User: Which surface does my 68-residue minibinder cover on the OmpA-like peptidoglycan-associated protein from Nonomuraea?

Target: MSPFPELALAAVMSISTLADPGTPQDATYTVEDLVLPVEDIIAEVESMDGAQSESRTGEEVTVALTSDVLFAVDRWVLTAKARQRLGQVAAKIKAESAGGVVKIQGHTDDQGADAYNQALSLKRARAVQEALGRLDAGAVTFEAAGFGETKPKLPNLVDGRPSDHNRAKNRRVEIIFNVKE

Starting binder: QNKYSYIYIDDTVKNPDGEPLRVRLEMKFKYPNVELISYELYYEGDKLYATVVYEIDGKLYTKKVLLM

Computed backbone of the complex, before any changes:
Amino acid sequence: MSPFPELALAAVMSISTLADPGTPQDATYTVEDLVLPVEDIIAEVESMDGAQSESRTGEEVTVALTSDVLFAVDRWVLTAKARQRLGQVAAKIKAESAGGVVKIQGHTDDQGADAYNQALSLKRARAVQEALGRLDAGAVTFEAAGFGETKPKLPNLVDGRPSDHNRAKNRRVEIIFNVKE
Amino acid sequence: QNKYSYIYIDDTVKNPDGEPLRVRLEMKFKYPNVELISYELYYEGDKLYATVVYEIDGKLYTKKVLLM
């Protein structure tokens, strides 16, 4: 019986190169768990323009759409393109969700007042909730929340300076659901 | 030091509509003696997978991960 060597050889035969390995860091660890080498493989698949991404952790799927492609600046009315993207998200939820609650969470970057960002993020999450609720997403319910700037995806400041790239990714709505397994 | 991770970015894959995708793989391990050997991105039907090959103390391991 040799299931792992054959599987490993098959995978290696499907040639691909690692593009750019991360830097391993020196470690202090407890001895308890030296036999269990792999903890997490976390993947994010993103459109080339960075406007939409999907990530998976365990049974949870997060679809993130940037506010820049969903709304006009400082608005919470969805564009026509945003509605098309949400149609695709609804179909994914219907195909993959275990049912239950789908969370819709609004986020801003670090610019502006906290109370303003909290209110804006909630209004945006509710706009997405309303749009998904009119679509066939299967046997799910939706729960909208706004977090303002309190839960950045990436740091708004890099080396003490604003990052326009990171701020754009922080301005987003996340749609979170559990998958069948 | 309290984490061990490798990050790879692959932009050679397309969705079923032919639009390019950017795949970011972050692989986290409990300790530092893990070497990443290779990965493969592929479709089974309309689902995109990664198979990751890694080595620990001279032995090869694989892990299959659903990406989308």

Expert: Mainly an extended stretch from target Pro37 to Met48, mixing hydrophobic and acidic side chains. The binder's second strand pairs with it through backbone hydrogen bonds, while its fourth and fifth strands add side-chain contacts. All structures and replacement effects here are inferred from computational predictions, not measured.

User: Does V53L tighten or loosen the modelled complex?

Expert: Neither, so the starting binder remains the incumbent, the best design so far. At this fourth-strand position, neither valine nor leucine consistently touches the target.

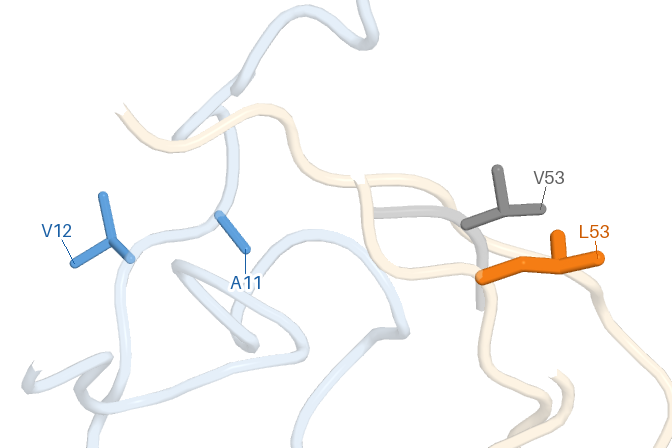
V53L near target Ala11 and Val12, with the old side chain gray, the new one orange and target residues blue. Here and below, any dashes link polar atoms that lie close in one sampled model; the text follows the consensus of the predictions, so the two can differ.

User: How would a mutant carrying E26W and M27K fare?

Expert: Likely worse than the incumbent. Binder Glu26 pairs with the backbone of target Ile42, and binder Met27 rests against target Ile41. The mutant cannot be placed reliably. Charge beside isoleucine or tryptophan's bulk might be responsible, but the effects are not separated.

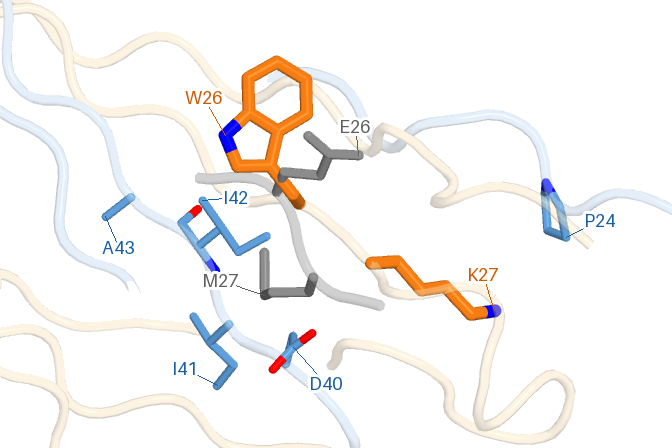
E26W and M27K overlaid on the earlier pose, near target Ile41 and Ile42.

User: What happens to affinity with K28R?

Expert: Predicted affinity holds steady. Arginine preserves lysine's charge, its backbone bonds to target Glu39 and Asp40, and its contact with target Ile42. The incumbent stays.

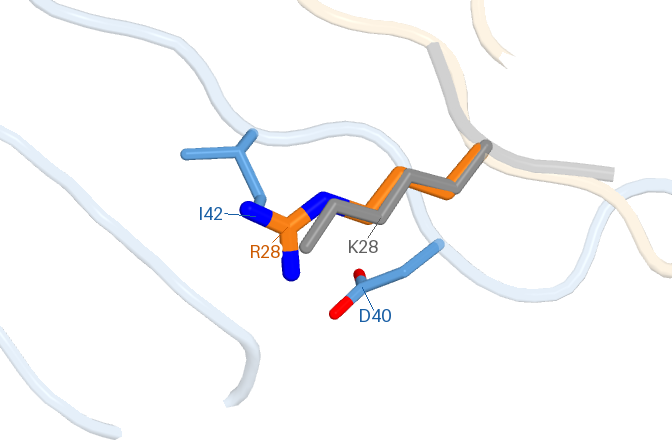
K28R beside target Asp40 and Ile42.

User: Can the F29E and K30R mutant out-bind the incumbent?

Expert: No, it is predicted to tie and is set aside. Binder Phe29 lies against target Val38, and binder Lys30 forms a salt bridge with target Glu39. The mutant's placement is uncertain, so the tie does not show that these contacts are dispensable.

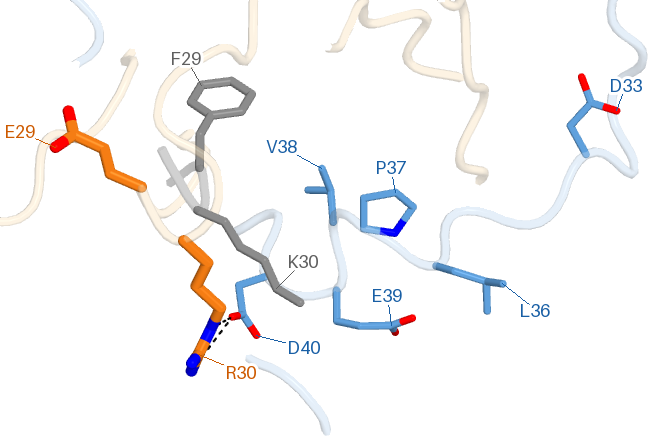
F29E and K30R near target Val38 and Glu39.

User: Which way does affinity move with L66Q?

Expert: Nowhere much, in the prediction, so leucine stays. Both side chains meet target Arg56 from the fifth strand, suggesting that this contact need not be hydrophobic.

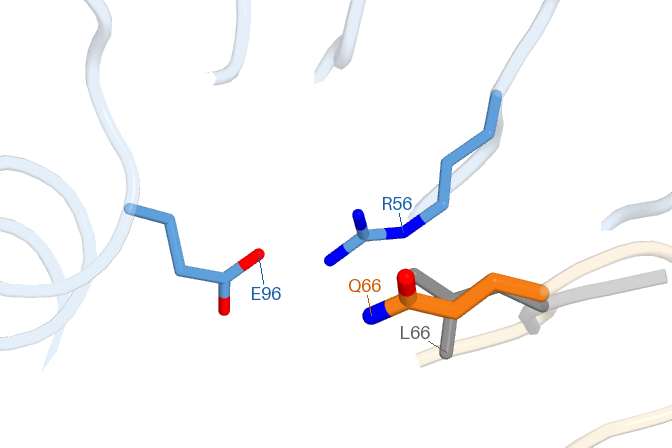
L66Q near target Arg56 and Glu96.

User: Are R22P and L66Q tolerated together?

Expert: No, predicted affinity is lost, and no dependable arrangement emerges. Since L66Q alone is neutral, suspicion falls on R22P. Binder Arg22 pairs with the backbone of target Glu46, and proline, lacking an amide hydrogen, suits strand pairing poorly.

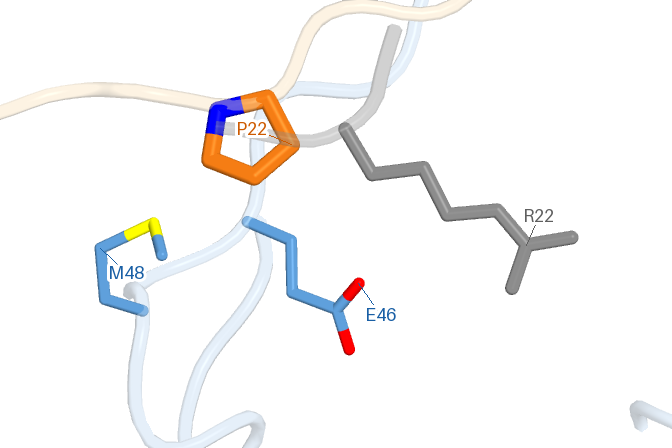
R22P near target Glu46 and Met48.

User: Does D11N tighten or loosen the complex?

Expert: Neither; modelled binding is about the same, and aspartate stays. Both first-strand residues merely graze target Met48, so the charge probably matters little.

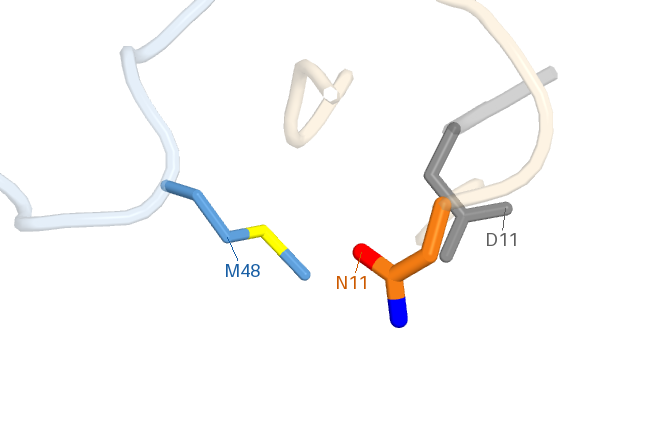
D11N near target Met48.

User: Were the binder to carry S38W, how would it fare?

Expert: Likely worse. Binder Ser38, on the third strand, only brushes target Ser16. Tryptophan may be too large there, though the mutant's position is too uncertain to confirm crowding.

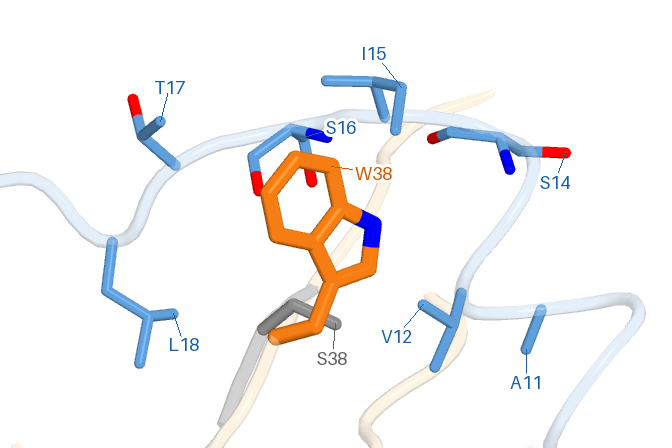
S38W overlaid on the earlier pose, near target Ser14, Ser16 and Leu18.

User: What does K3S do to affinity?

Expert: Computed affinity holds steady, and the incumbent stands. Neither residue in this binder loop makes lasting target contact. Binder Tyr54 picks up target Pro37 as the complex resettles, without evident benefit.

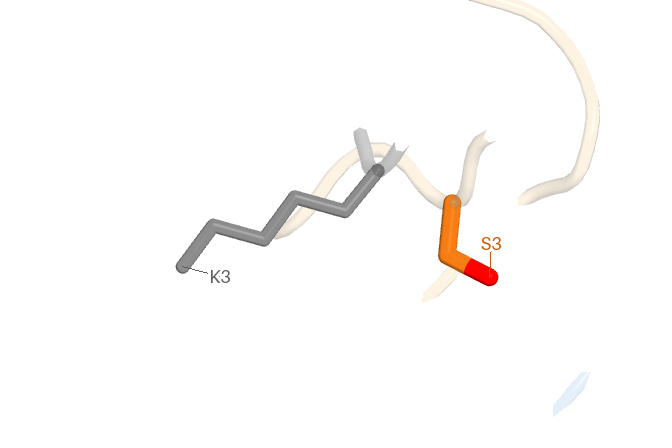
K3S, with no target residue close enough to draw.

User: Can the K63E mutant out-bind the incumbent?

Expert: Yes, by a wide predicted margin, and it becomes the incumbent. Both lysine and glutamate lean on target Ile41 from the fifth strand. The binder repositions, with its Glu26 replacing its Lys28 against target Ile42. No new salt bridge appears, and these contacts do not explain so large a gain.

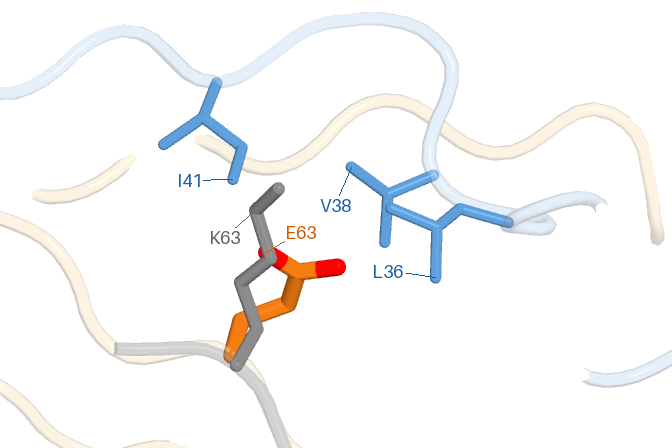
K63E near target Leu36, Val38 and Ile41.

User: In which direction does R24E move affinity?

Expert: Downward, in the model, so arginine stays. The backbone bond to target Glu44 survives, but the replacement puts a negative charge beside that acid. Repulsion plausibly outweighs a contact gained between binder Val23 and target Val45.

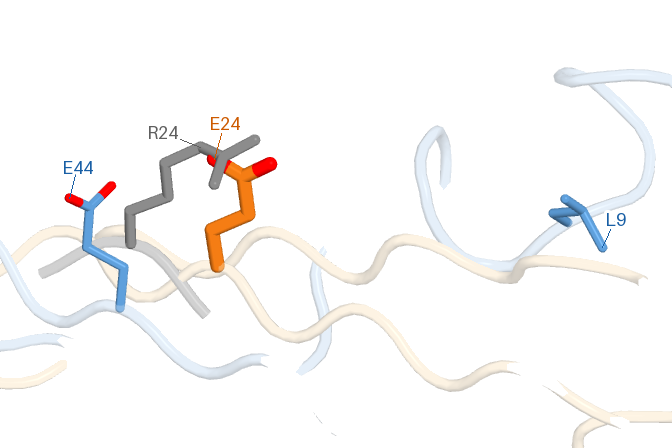
R24E near target Leu9 and Glu44.

User: Is L67Y tolerated?

Expert: No, much predicted affinity is lost. Binder Leu67 hydrogen-bonds through its backbone to target Arg56, whereas the mutant has no trustworthy placement. The larger aromatic side chain may not fit.

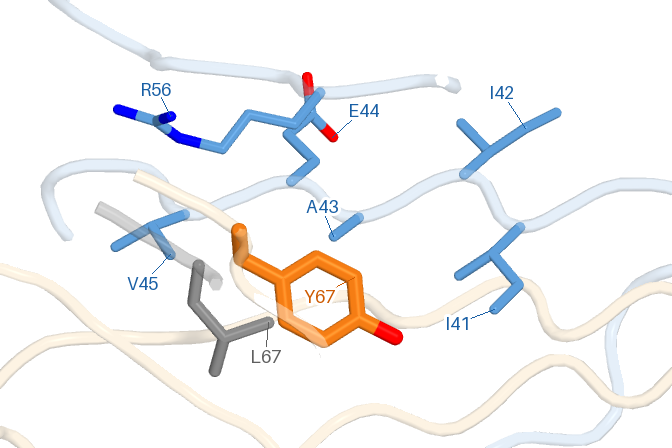
L67Y overlaid on the earlier pose, near target Ala43, Val45 and Arg56.

User: Do E26Q and M68Q together tighten or loosen the complex?

Expert: They tighten the modelled complex and join K63E in the incumbent. Binder Gln26 keeps the backbone bond to target Ile42 but gives up packing there. Binder Gln68 retains methionine's contact with target Val45 and adds target Glu54, while binder Lys28 gains a salt bridge to target Glu39. Shedding negative charge near an acidic strand could help, as could the added contact, but neither replacement can be credited alone.

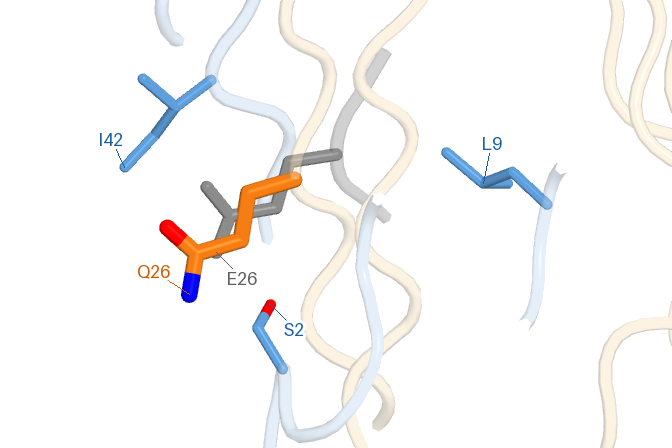
E26Q near target Ser2, Leu9 and Ile42.

User: How would Y61R fare against this incumbent?

Expert: Likely far worse. Binder Tyr61 sits against target Pro37, and aromatic rings pair well with proline. Arginine probably sacrifices that fit, although the mutant's contacts cannot be assigned with confidence.

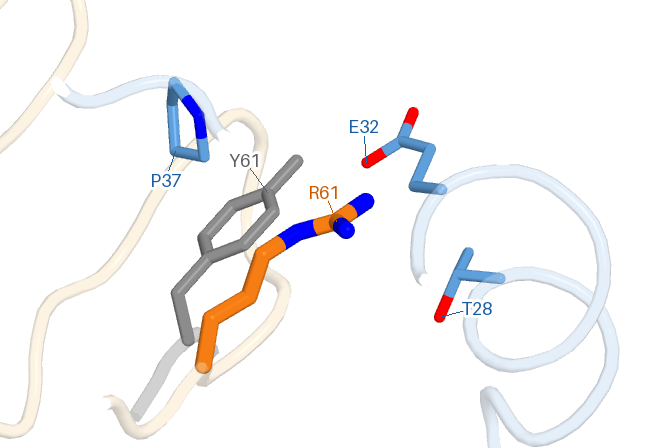
Y61R overlaid on the earlier pose, near target Glu32 and Pro37.

User: What happens when K28R enters the present incumbent?

Expert: Predicted affinity falls sharply, so lysine stays. The backbone bonds persist, but the salt bridge moves from target Glu39 to Asp40, and binder Met27 leaves target Val38. Contacts gained with target Ala43 and Val45 apparently fail to compensate. The same replacement is neutral in the starting binder, perhaps because Lys28 has no salt bridge to lose there.

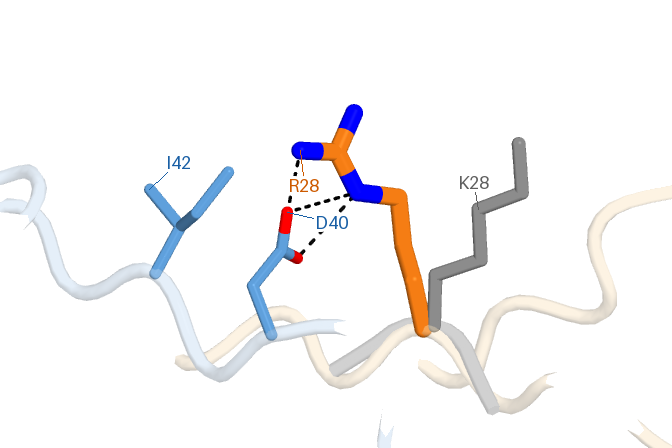
K28R in this background, beside target Asp40 and Ile42.

User: Can a mutant with Y6I and Y31R out-bind the incumbent?

Expert: No, it falls far short in the prediction. Binder position 6 has no consistent contact either way, while Arg31 loses tyrosine's hold on target Pro37. The binder also loses its Met27 contact with target Val38 and its Lys28 salt bridge. Y31R is the likelier cause, but Y6I may contribute.

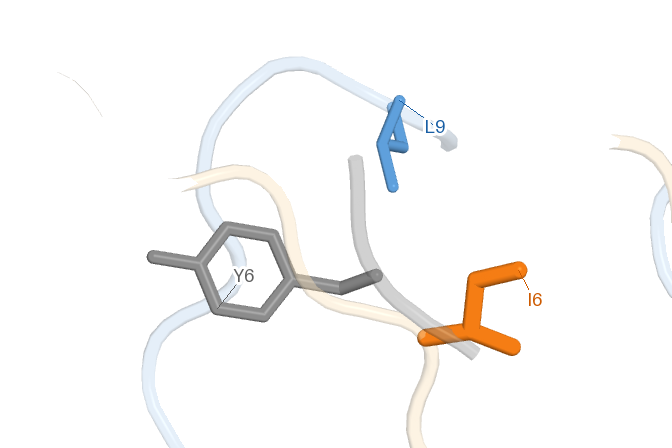
Y6I near target Leu9.

User: Which way does affinity go with P20L?

Expert: Steeply upward, as computed, making this mutant the incumbent. Both residues touch target Met48. Leucine may fit methionine better, and it restores an amide hydrogen to the binder's second strand. The contacts leave the gain unexplained, however: binder Met27 loses target Ile41, and binder Arg24 approaches the similarly charged target Lys169.

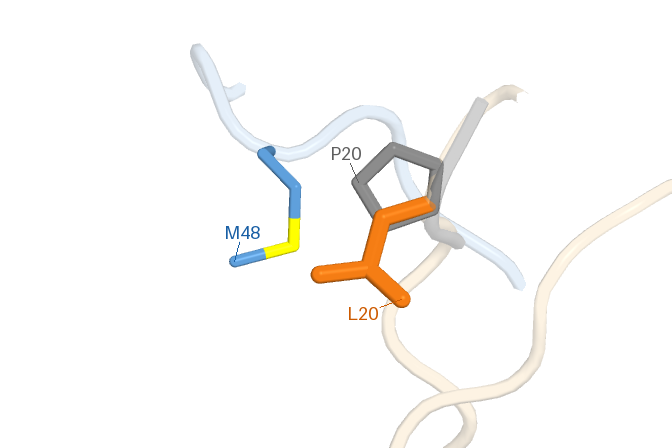
P20L beside target Met48.

User: Is L60I tolerated?

Expert: Yes, with predicted affinity essentially unchanged, so it is not adopted. Neither isomer at this fifth-strand position regularly reaches the target.

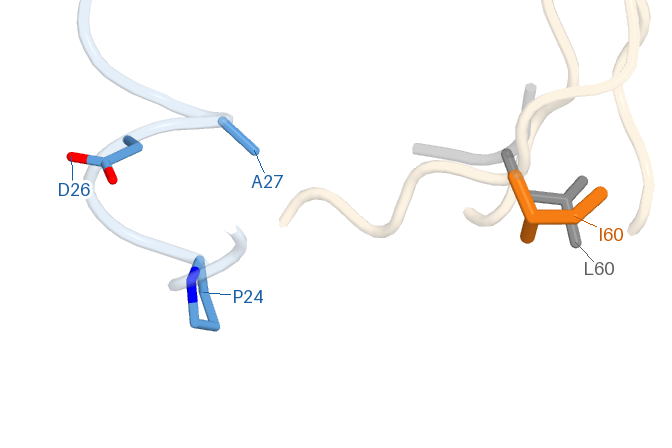
L60I near target Pro24, Asp26 and Ala27.

User: Which design is best overall?

Expert: The one carrying P20L, E26Q, K63E and M68Q. It is predicted to bind far better than the start, with a confidently modelled interface.

Final binder: QNKYSYIYIDDTVKNPDGELLRVRLQMKFKYPNVELISYELYYEGDKLYATVVYEIDGKLYTEKVLLQ

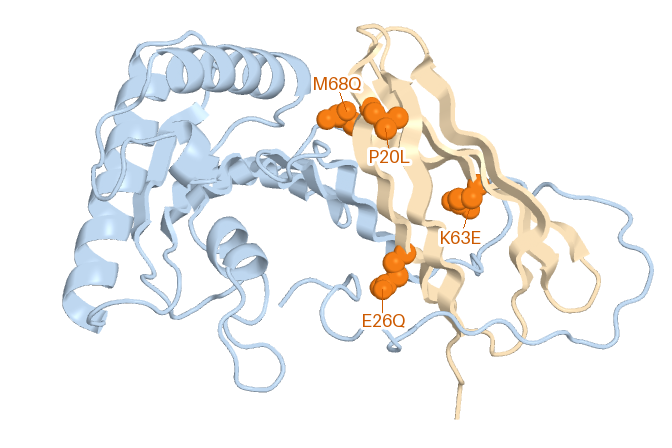
The final complex, with the target pale blue, the binder pale orange and the replaced side chains as orange spheres.

User: What does this target want from a binder?

Expert: The predictions favor a strand whose positions 22, 24, 26 and 28 pair with the target's backbone between Glu39 and Glu46. Positive side chains suit the acids there: in the final model, binder Arg24 bridges to target Glu44 and Glu46, and binder Lys28 to target Glu39. Hydrophobic binder residues Val23, Leu25 and Met27 cover target Val45, Ala43 and Val38, while binder Tyr31 and Tyr61 set aromatic rings against target Pro37.

In the binder, they also favor leucine at 20, glutamate at 63, and glutamines at 26 and 68 taken together. They disfavor an acid at 24, large aromatics at 38 or 67, arginine at 61, and arginine at 28 once lysine holds its salt bridge. Proline at 22 and arginine at 31 look unfavorable too, though each appears only in a double mutant.